A surface made mostly of β-strands poses a mixed chemical problem. Its nonpolar side chains lie among charged ones, so a binder must cover the first kind while leaving the second, and any exposed backbone, with water or a polar partner. Here the surface belongs to a DUF1579 domain-containing protein from Bacteroidota, and a 78-residue minibinder meets it with two helices.

Target sequence: MEKLNFMIGEWVGISTTYKNDTIAKQVPAFEKINYILDKNVITIDLRSELLQLHTVIYYNDKDKKYYYNPYYKSGAGKYEAEYKDGKLIVWPSKNRKFIFHLTSEGNFQEYGERLENGKWIKDFEDNFKKIQ

Starting binder: SKLMEDLQKAFGELLDELEKYNKEARRARRMLREGEANLSPREYREVEEELREVKGKIRKVVRGLRKVEERIMEEAAQ

Structure prediction before any mutation:
């Protein structure tokens, strides 16, 4: 779990949604990322005009994988994830991924892509600045 | 709407201020870490005071961000 320390904090920024490779919407977003259970679990609480989301992240020692479990108002998911080269990469399916990393300026970026016709197309990008 | 556009502009300006103060705070923290061998006791205290002042500015900007976001959510709900 310590490899994910870069995510921990309170964050504020702009969430951008794309459609047909163009910006469809941009909204303010607040995100709080904490350790719980003696740093064995991470919680993510995201709030914006478009989305309210609670996510749980943990590492399974048996299969050596991270799991990303999002909880929506209407349902929940469980996705495999991996840490590689300073990034957390979440795989909702083989055709979709979410990426979490620090920018070169030390800010926090989350983005999602989907695979279409052999190309990864961006679905969203959230750019956050640290508050705490 | 014009109000929504103004609110989104204000939010963006506050984000720019936050980034500016975050950079100032990082610089001050770096000076304190690296400057213990190179700063006089007076200079060290002056950088500590600068850091305290920047943290105060950050708290004010964060309060502004929360207020503007609340207004945006209210406007979006109409």
């Amino acid at each position: 779990m310590e490899k994910l320390n870069f995510m921990i904090g309170e964050w504020v920024g702009i969430s951008t949604t794309y459609k047909n490779d163009t910006i469809a919407k941009q909204v303010p977003a607040f995100e709080k990322i904490n350790y719980i259970l003696d740093k064995n679990v991470i919680t993510i609480d995201l709030r914006s005009e478009l989305l309210q989301l609670h996510t749980v992240i943990y590492y399974n020692d048996k299969d050596k994988k991270y799991y990303y479990n999002p909880y929506y108002k209407s349902g929940a998911g469980k996705y495999e994830a991996e840490y590689k080269d300073g990034k957390l990469i979440v795989w909702p399916s083989k055709n979709r991924k979410f990426i979490f990393h620090l920018t070169s300026e030390g800010n926090f970026q989350e983005y999602g892509e989907r695979l279409e016709n052999g190309k990864w197309i961006k679905d969203f990008e959230d750019n956050f600045k640290k508050i705490q | 709407s014009k109000l929504m556009e103004d609110l989104q502009k204000a939010f963006g300006e506050l984000l720019d201020e936050l980034e500016k103060y975050n950079k100032e705070a990082r610089r001050a923290r770096r000076m304190l870490r690296e400057g213990e061998a190179n700063l006089s006791p007076r200079e060290y205290r002056e950088v500590e005071e600068e850091l305290r002042e920047v943290k105060g500015k950050i708290r004010k900007v964060v309060r502004g961000l929360r207020k503007v976001e609340e207004r945006i959510m209210e406007e979006a709900a109409q």

Nothing here comes from an experiment: all structures and effects on binding are a model's predictions. Each candidate is made from, and compared with, the best design so far, called the current lead.

## Candidate 1: Q8H

In the binder's first helix, Q8 only grazes the target's Q26. With histidine there, the design is expected to be a much stronger binder, and it becomes the current lead. H8 rests against target V27 and P28 and hydrogen-bonds to E49. The ring probably suits this spot because it offers both a flat face for packing and a nitrogen for the carboxylate.

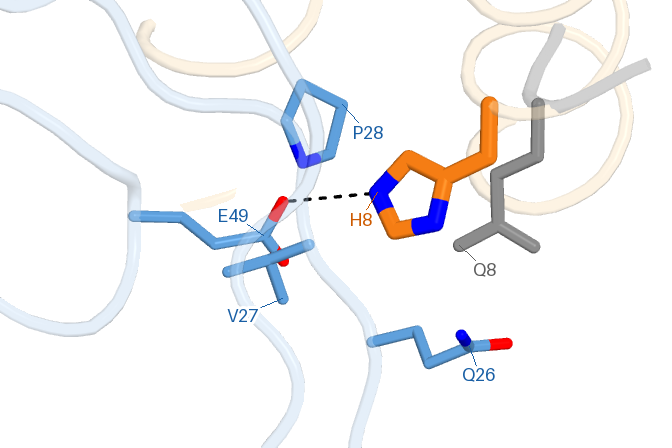
Q8H with target Q26, V27, P28 and E49, showing the old side chain in gray, the new one in orange and target residues in blue. In every panel, a dashed line is a polar contact in that particular model; the text counts only contacts that most of the models share.

## Candidate 2: E19H

E19, in the first helix, forms a salt bridge with target K129 and a hydrogen bond with N107, though it lies near the like-charged E105. The edit is computed to be unfavorable and is dropped. H19 still touches K129 but makes neither polar link, which suggests that those links outweigh any relief from repulsion.

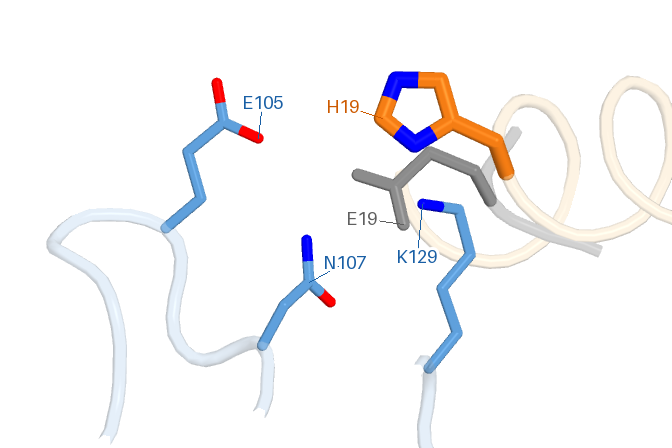
E19H with target E105, N107 and K129.

## Candidate 3: V62W

V62, in the second helix, sits against target I131. Tryptophan is predicted to destabilize the complex severely, so valine stays. W62 reaches target F30 as well as I131, but the distant binder residues H8 and M73 lose contacts. The bulky ring may disturb how the helices settle on the strands.

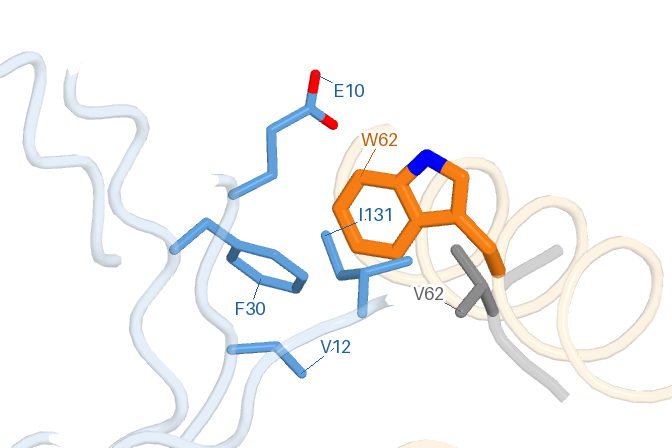
V62W with target E10, V12, F30 and I131.

## Candidate 4: I72N

Farther along the second helix, I72 touches target P28 and E49. Asparagine is expected to hurt and is not kept. N72 gains a hydrogen bond to E49 but leaves P28, and the new bond apparently does not repay the lost nonpolar contact with the proline ring.

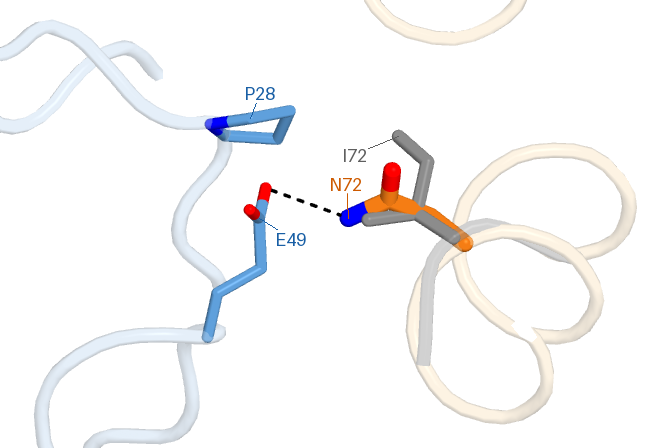
I72N with target P28 and E49.

## Candidate 5: R66K

The second helix's R66 pairs with target E10 and leans on F30. The calculation finds little to choose between arginine and lysine, and the current lead stands. K66 keeps the F30 contact without the salt bridge, so that bridge may contribute little.

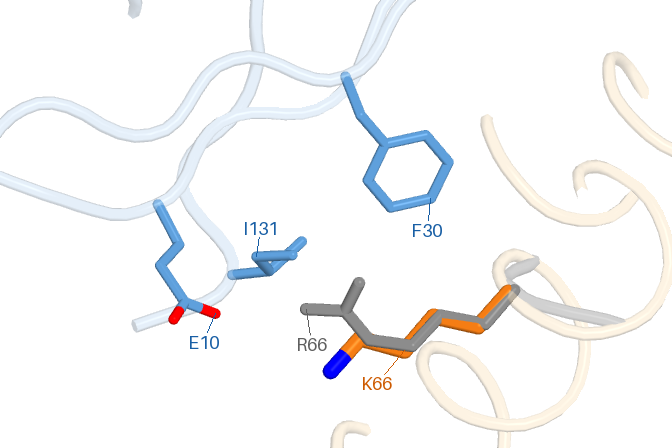
R66K with target E10, F30 and I131.

## Candidate 6: M73T

Near the end of the second helix, M73 lies across target R47, S48 and E49. Threonine is disfavored by the calculation, and methionine remains. T73 has no lasting contact, and binder H8 loses its hold on target V27, P28 and E49. The short, branched side chain probably cannot reach far enough to support this end of the interface.

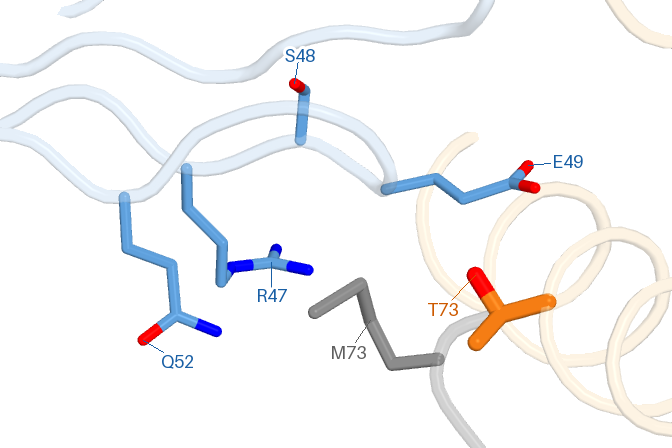
M73T with target R47, S48, E49 and Q52.

## Candidate 7: F11W

From the first helix, F11 covers a nonpolar patch formed by target V12, I14, P28 and F30. Tryptophan is predicted to stabilize the complex and joins H8 in the current lead. W11 keeps V12 and P28, gives up I14 and F30, and hydrogen-bonds to the backbone of target G13. The likely advantage is the indole NH, a donor that phenylalanine lacks.

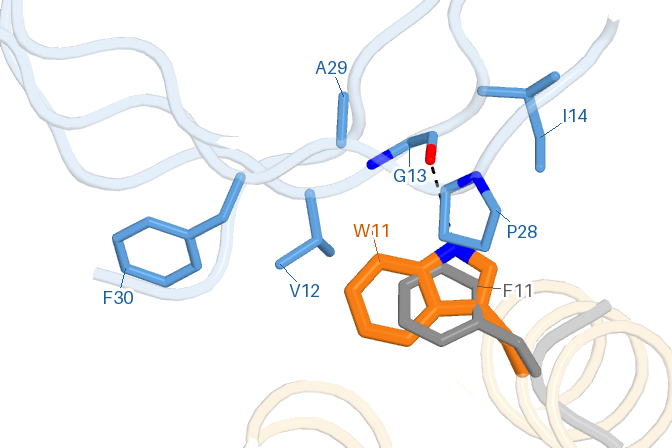
F11W with target V12, G13, I14, P28, A29 and F30.

## Candidate 8: N22S

N22, in the first helix, hydrogen-bonds to the backbone of target K130. The serine variant is expected to be a far weaker binder and is set aside. S22 finds no steady partner, the binder shifts, and its E19 and R26 lose hydrogen bonds to target N107 and E105, respectively. Serine seems too short to make a link that helps position the helix.

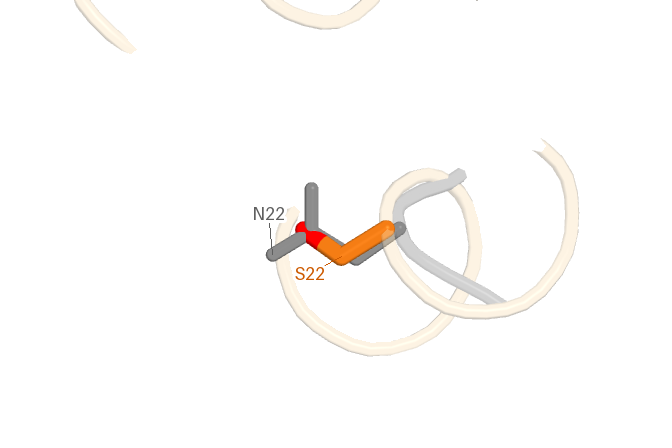
N22S, with the old binder laid onto the new pose and no target residue near enough to draw.

## Candidate 9: W11L

Binder W11 contacts target V12 and P28 and bonds to the G13 backbone. Leucine here is computed to be unfavorable, so tryptophan is retained. L11 touches target P28 and F30, but its side chain cannot donate a hydrogen bond. As with phenylalanine, nonpolar contact alone appears to be worth less than a broad ring carrying a donor.

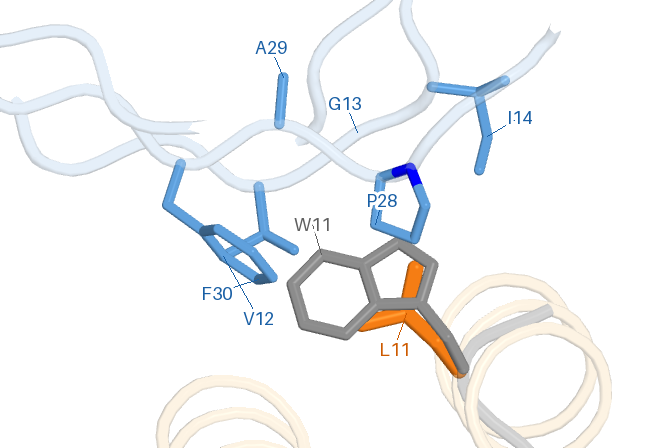
W11L with target V12, G13, I14, P28, A29 and F30.

## Candidate 10: V62I

This edit adds one carbon to binder V62, the neighbor of target I131. Predicted binding is essentially unchanged, and valine stays. I62 meets the same partner, so a similar branched shape seems to be tolerated. Hydrogen bonds from binder E19, N22 and R26 disappear, however, and the contacts do not explain why this costs so little.

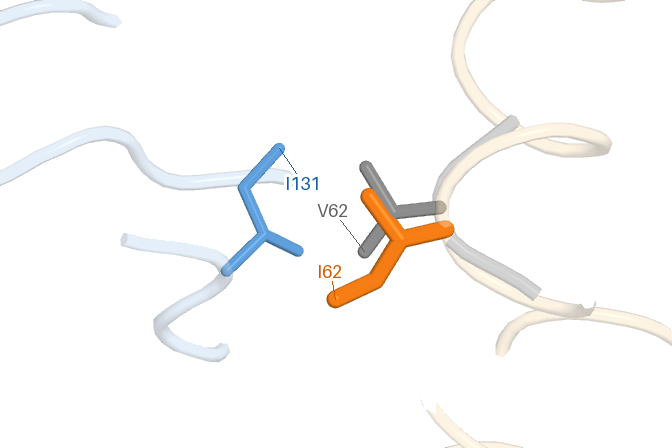
V62I with target I131.

## Candidate 11: H8Q

Binder H8, which touches target V27 and P28 and bonds to E49, returns to glutamine. The reversal is expected to hurt, and the current lead keeps histidine. This time Q8 reaches P28 and bonds to E49, but it misses V27. Histidine's advantage may therefore lie in the packing of its rigid ring more than in the hydrogen bond alone.

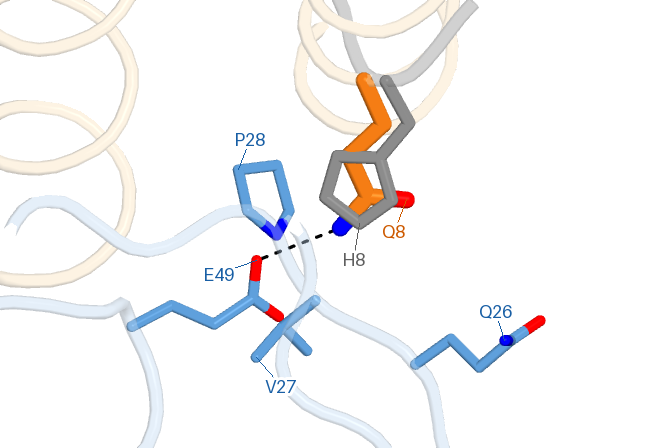
H8Q with target Q26, V27, P28 and E49.

## Candidate 12: N22Q+E69F

In the first helix, N22 bonds to the backbone of target K130; in the second, E69 forms a salt bridge with target R47. The pair of edits is favored by the calculation, and both enter the current lead. Q22 preserves the backbone bond, while F69 spreads over target P28, A29, F30 and R47. Binder R66 also gains a hydrogen bond to target Q132. Covering a largely nonpolar patch plausibly repays the lost salt bridge, but neither edit is tried alone, so the credit cannot be divided.

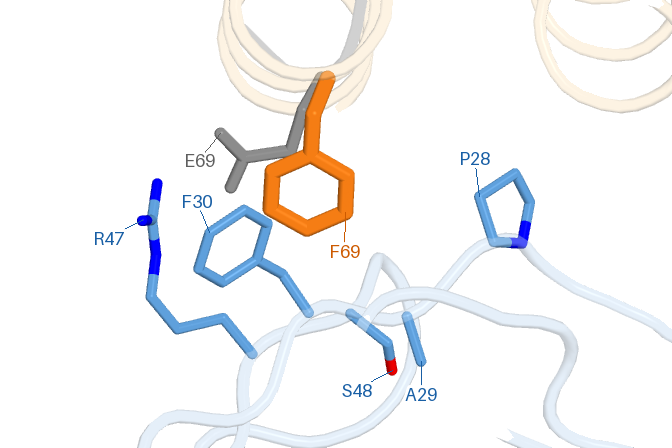
E69F with target P28, A29, F30, R47 and S48.

## Candidate 13: L65F+R66V

In the second helix, L65 just brushes target V12 and I131, while its neighbor R66 engages target E10, F30 and Q132. Together the edits are predicted to destabilize the complex greatly, and neither is kept. The binder can no longer be placed reliably, so its new contacts are unknown. Crowding by phenylalanine, loss of arginine's reach and valine's poor fit in helices are all possible causes.

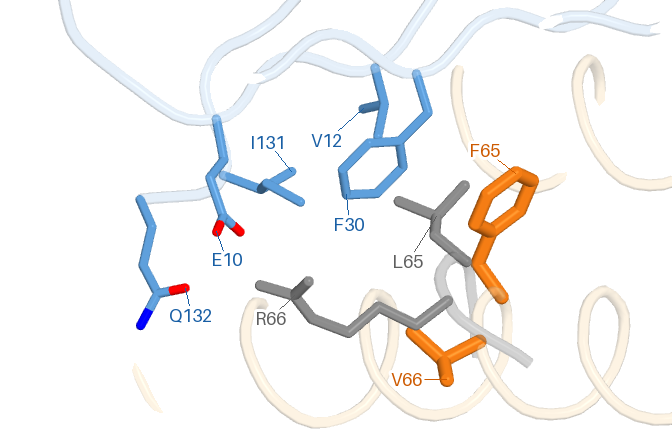
L65F+R66V, laid onto the earlier design's pose, with target E10, V12, F30, I131 and Q132.

## Candidate 14: V62Y

Tyrosine now replaces binder V62 beside target I131. This candidate is expected to be a weaker binder and is dropped. Y62 keeps the I131 contact and bonds to target E10, but binder R66 loses its bond to target Q132. Taken with tryptophan and isoleucine, the result suggests that this position has little room for an aromatic ring.

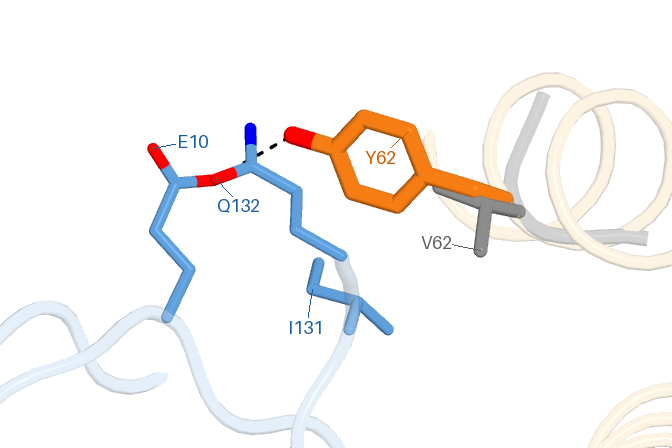
V62Y with target E10, I131 and Q132.

## Candidate 15: E70D

E70, in the second helix, makes a salt bridge with target R47. Shortening it to aspartate is computed to be roughly neutral, and glutamate remains. D70 has no persistent contact with the target, which implies that this ion pair adds little, perhaps because water competes for both charges.

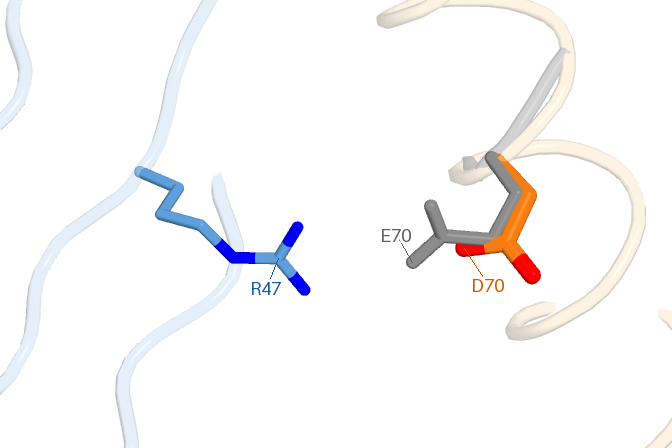
E70D with target R47.

## Candidate 16: R26Y

The first helix's R26 has only a glancing contact with target E105 in the current lead. Tyrosine is expected neither to help nor to hurt and is not adopted. Y26 settles against no target residue, consistent with a position at the margin of the interface.

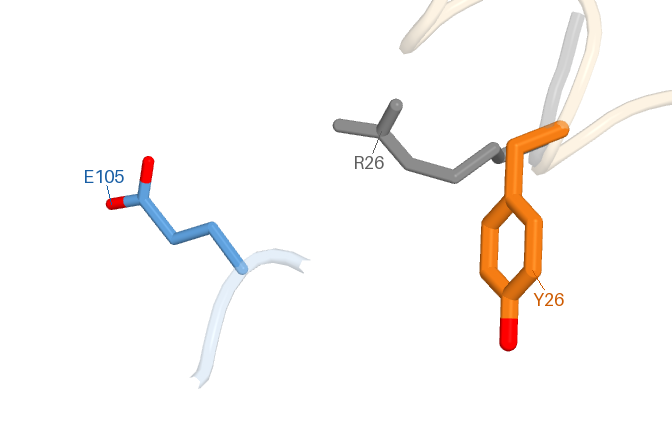
R26Y with target E105.

The best design overall is candidate 12, which carries Q8H+F11W+N22Q+E69F. Its interface is modelled with confidence, and it is expected to be a much stronger binder than the starting design.

Final binder: SKLMEDLHKAWGELLDELEKYQKEARRARRMLREGEANLSPREYREVEEELREVKGKIRKVVRGLRKVFERIMEEAAQ

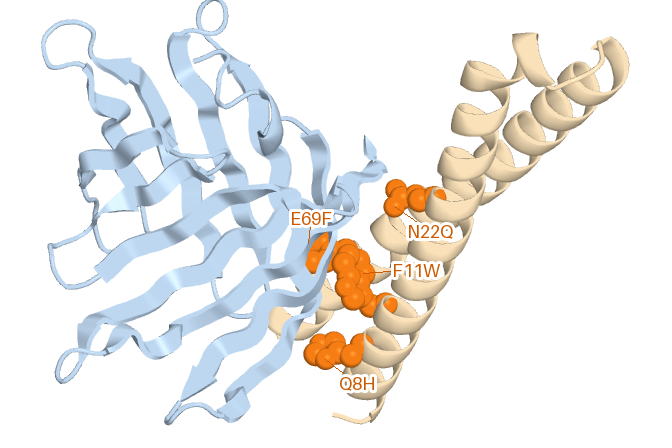
The whole final complex, with the target in pale blue, the binder in pale orange and side chains that differ from the start as orange spheres.

Against this target, the predictions favor a binder that covers the nonpolar strand surface and hydrogen-bonds to the exposed backbone. On the first helix, that means histidine at position 8 for target P28 and E49, tryptophan at 11 for target V12, P28 and the G13 backbone, and an amide at 22 long enough to reach the backbone of target K130. Glutamate at 19 complements target K129. Binder L15 covers target V12 through I14, although no edit tests it.

On the second helix, the predictions favor a compact aliphatic residue at 62 against target I131, a nonpolar one at 72 against target P28, and a long, flexible one at 73 beside target S48. Phenylalanine at 69 is favored at least in company with glutamine at 22, and either arginine or lysine serves at 66. Binder positions 26 and 70 appear more forgiving.

The changes to avoid, by the same predictions, are aromatic bulk at 62, short polar side chains at 22, 72 or 73, loss of the acid at 19, and the combination L65F+R66V. An added contact is not enough in itself, since it can come at the expense of the packing and hydrogen bonds already in place.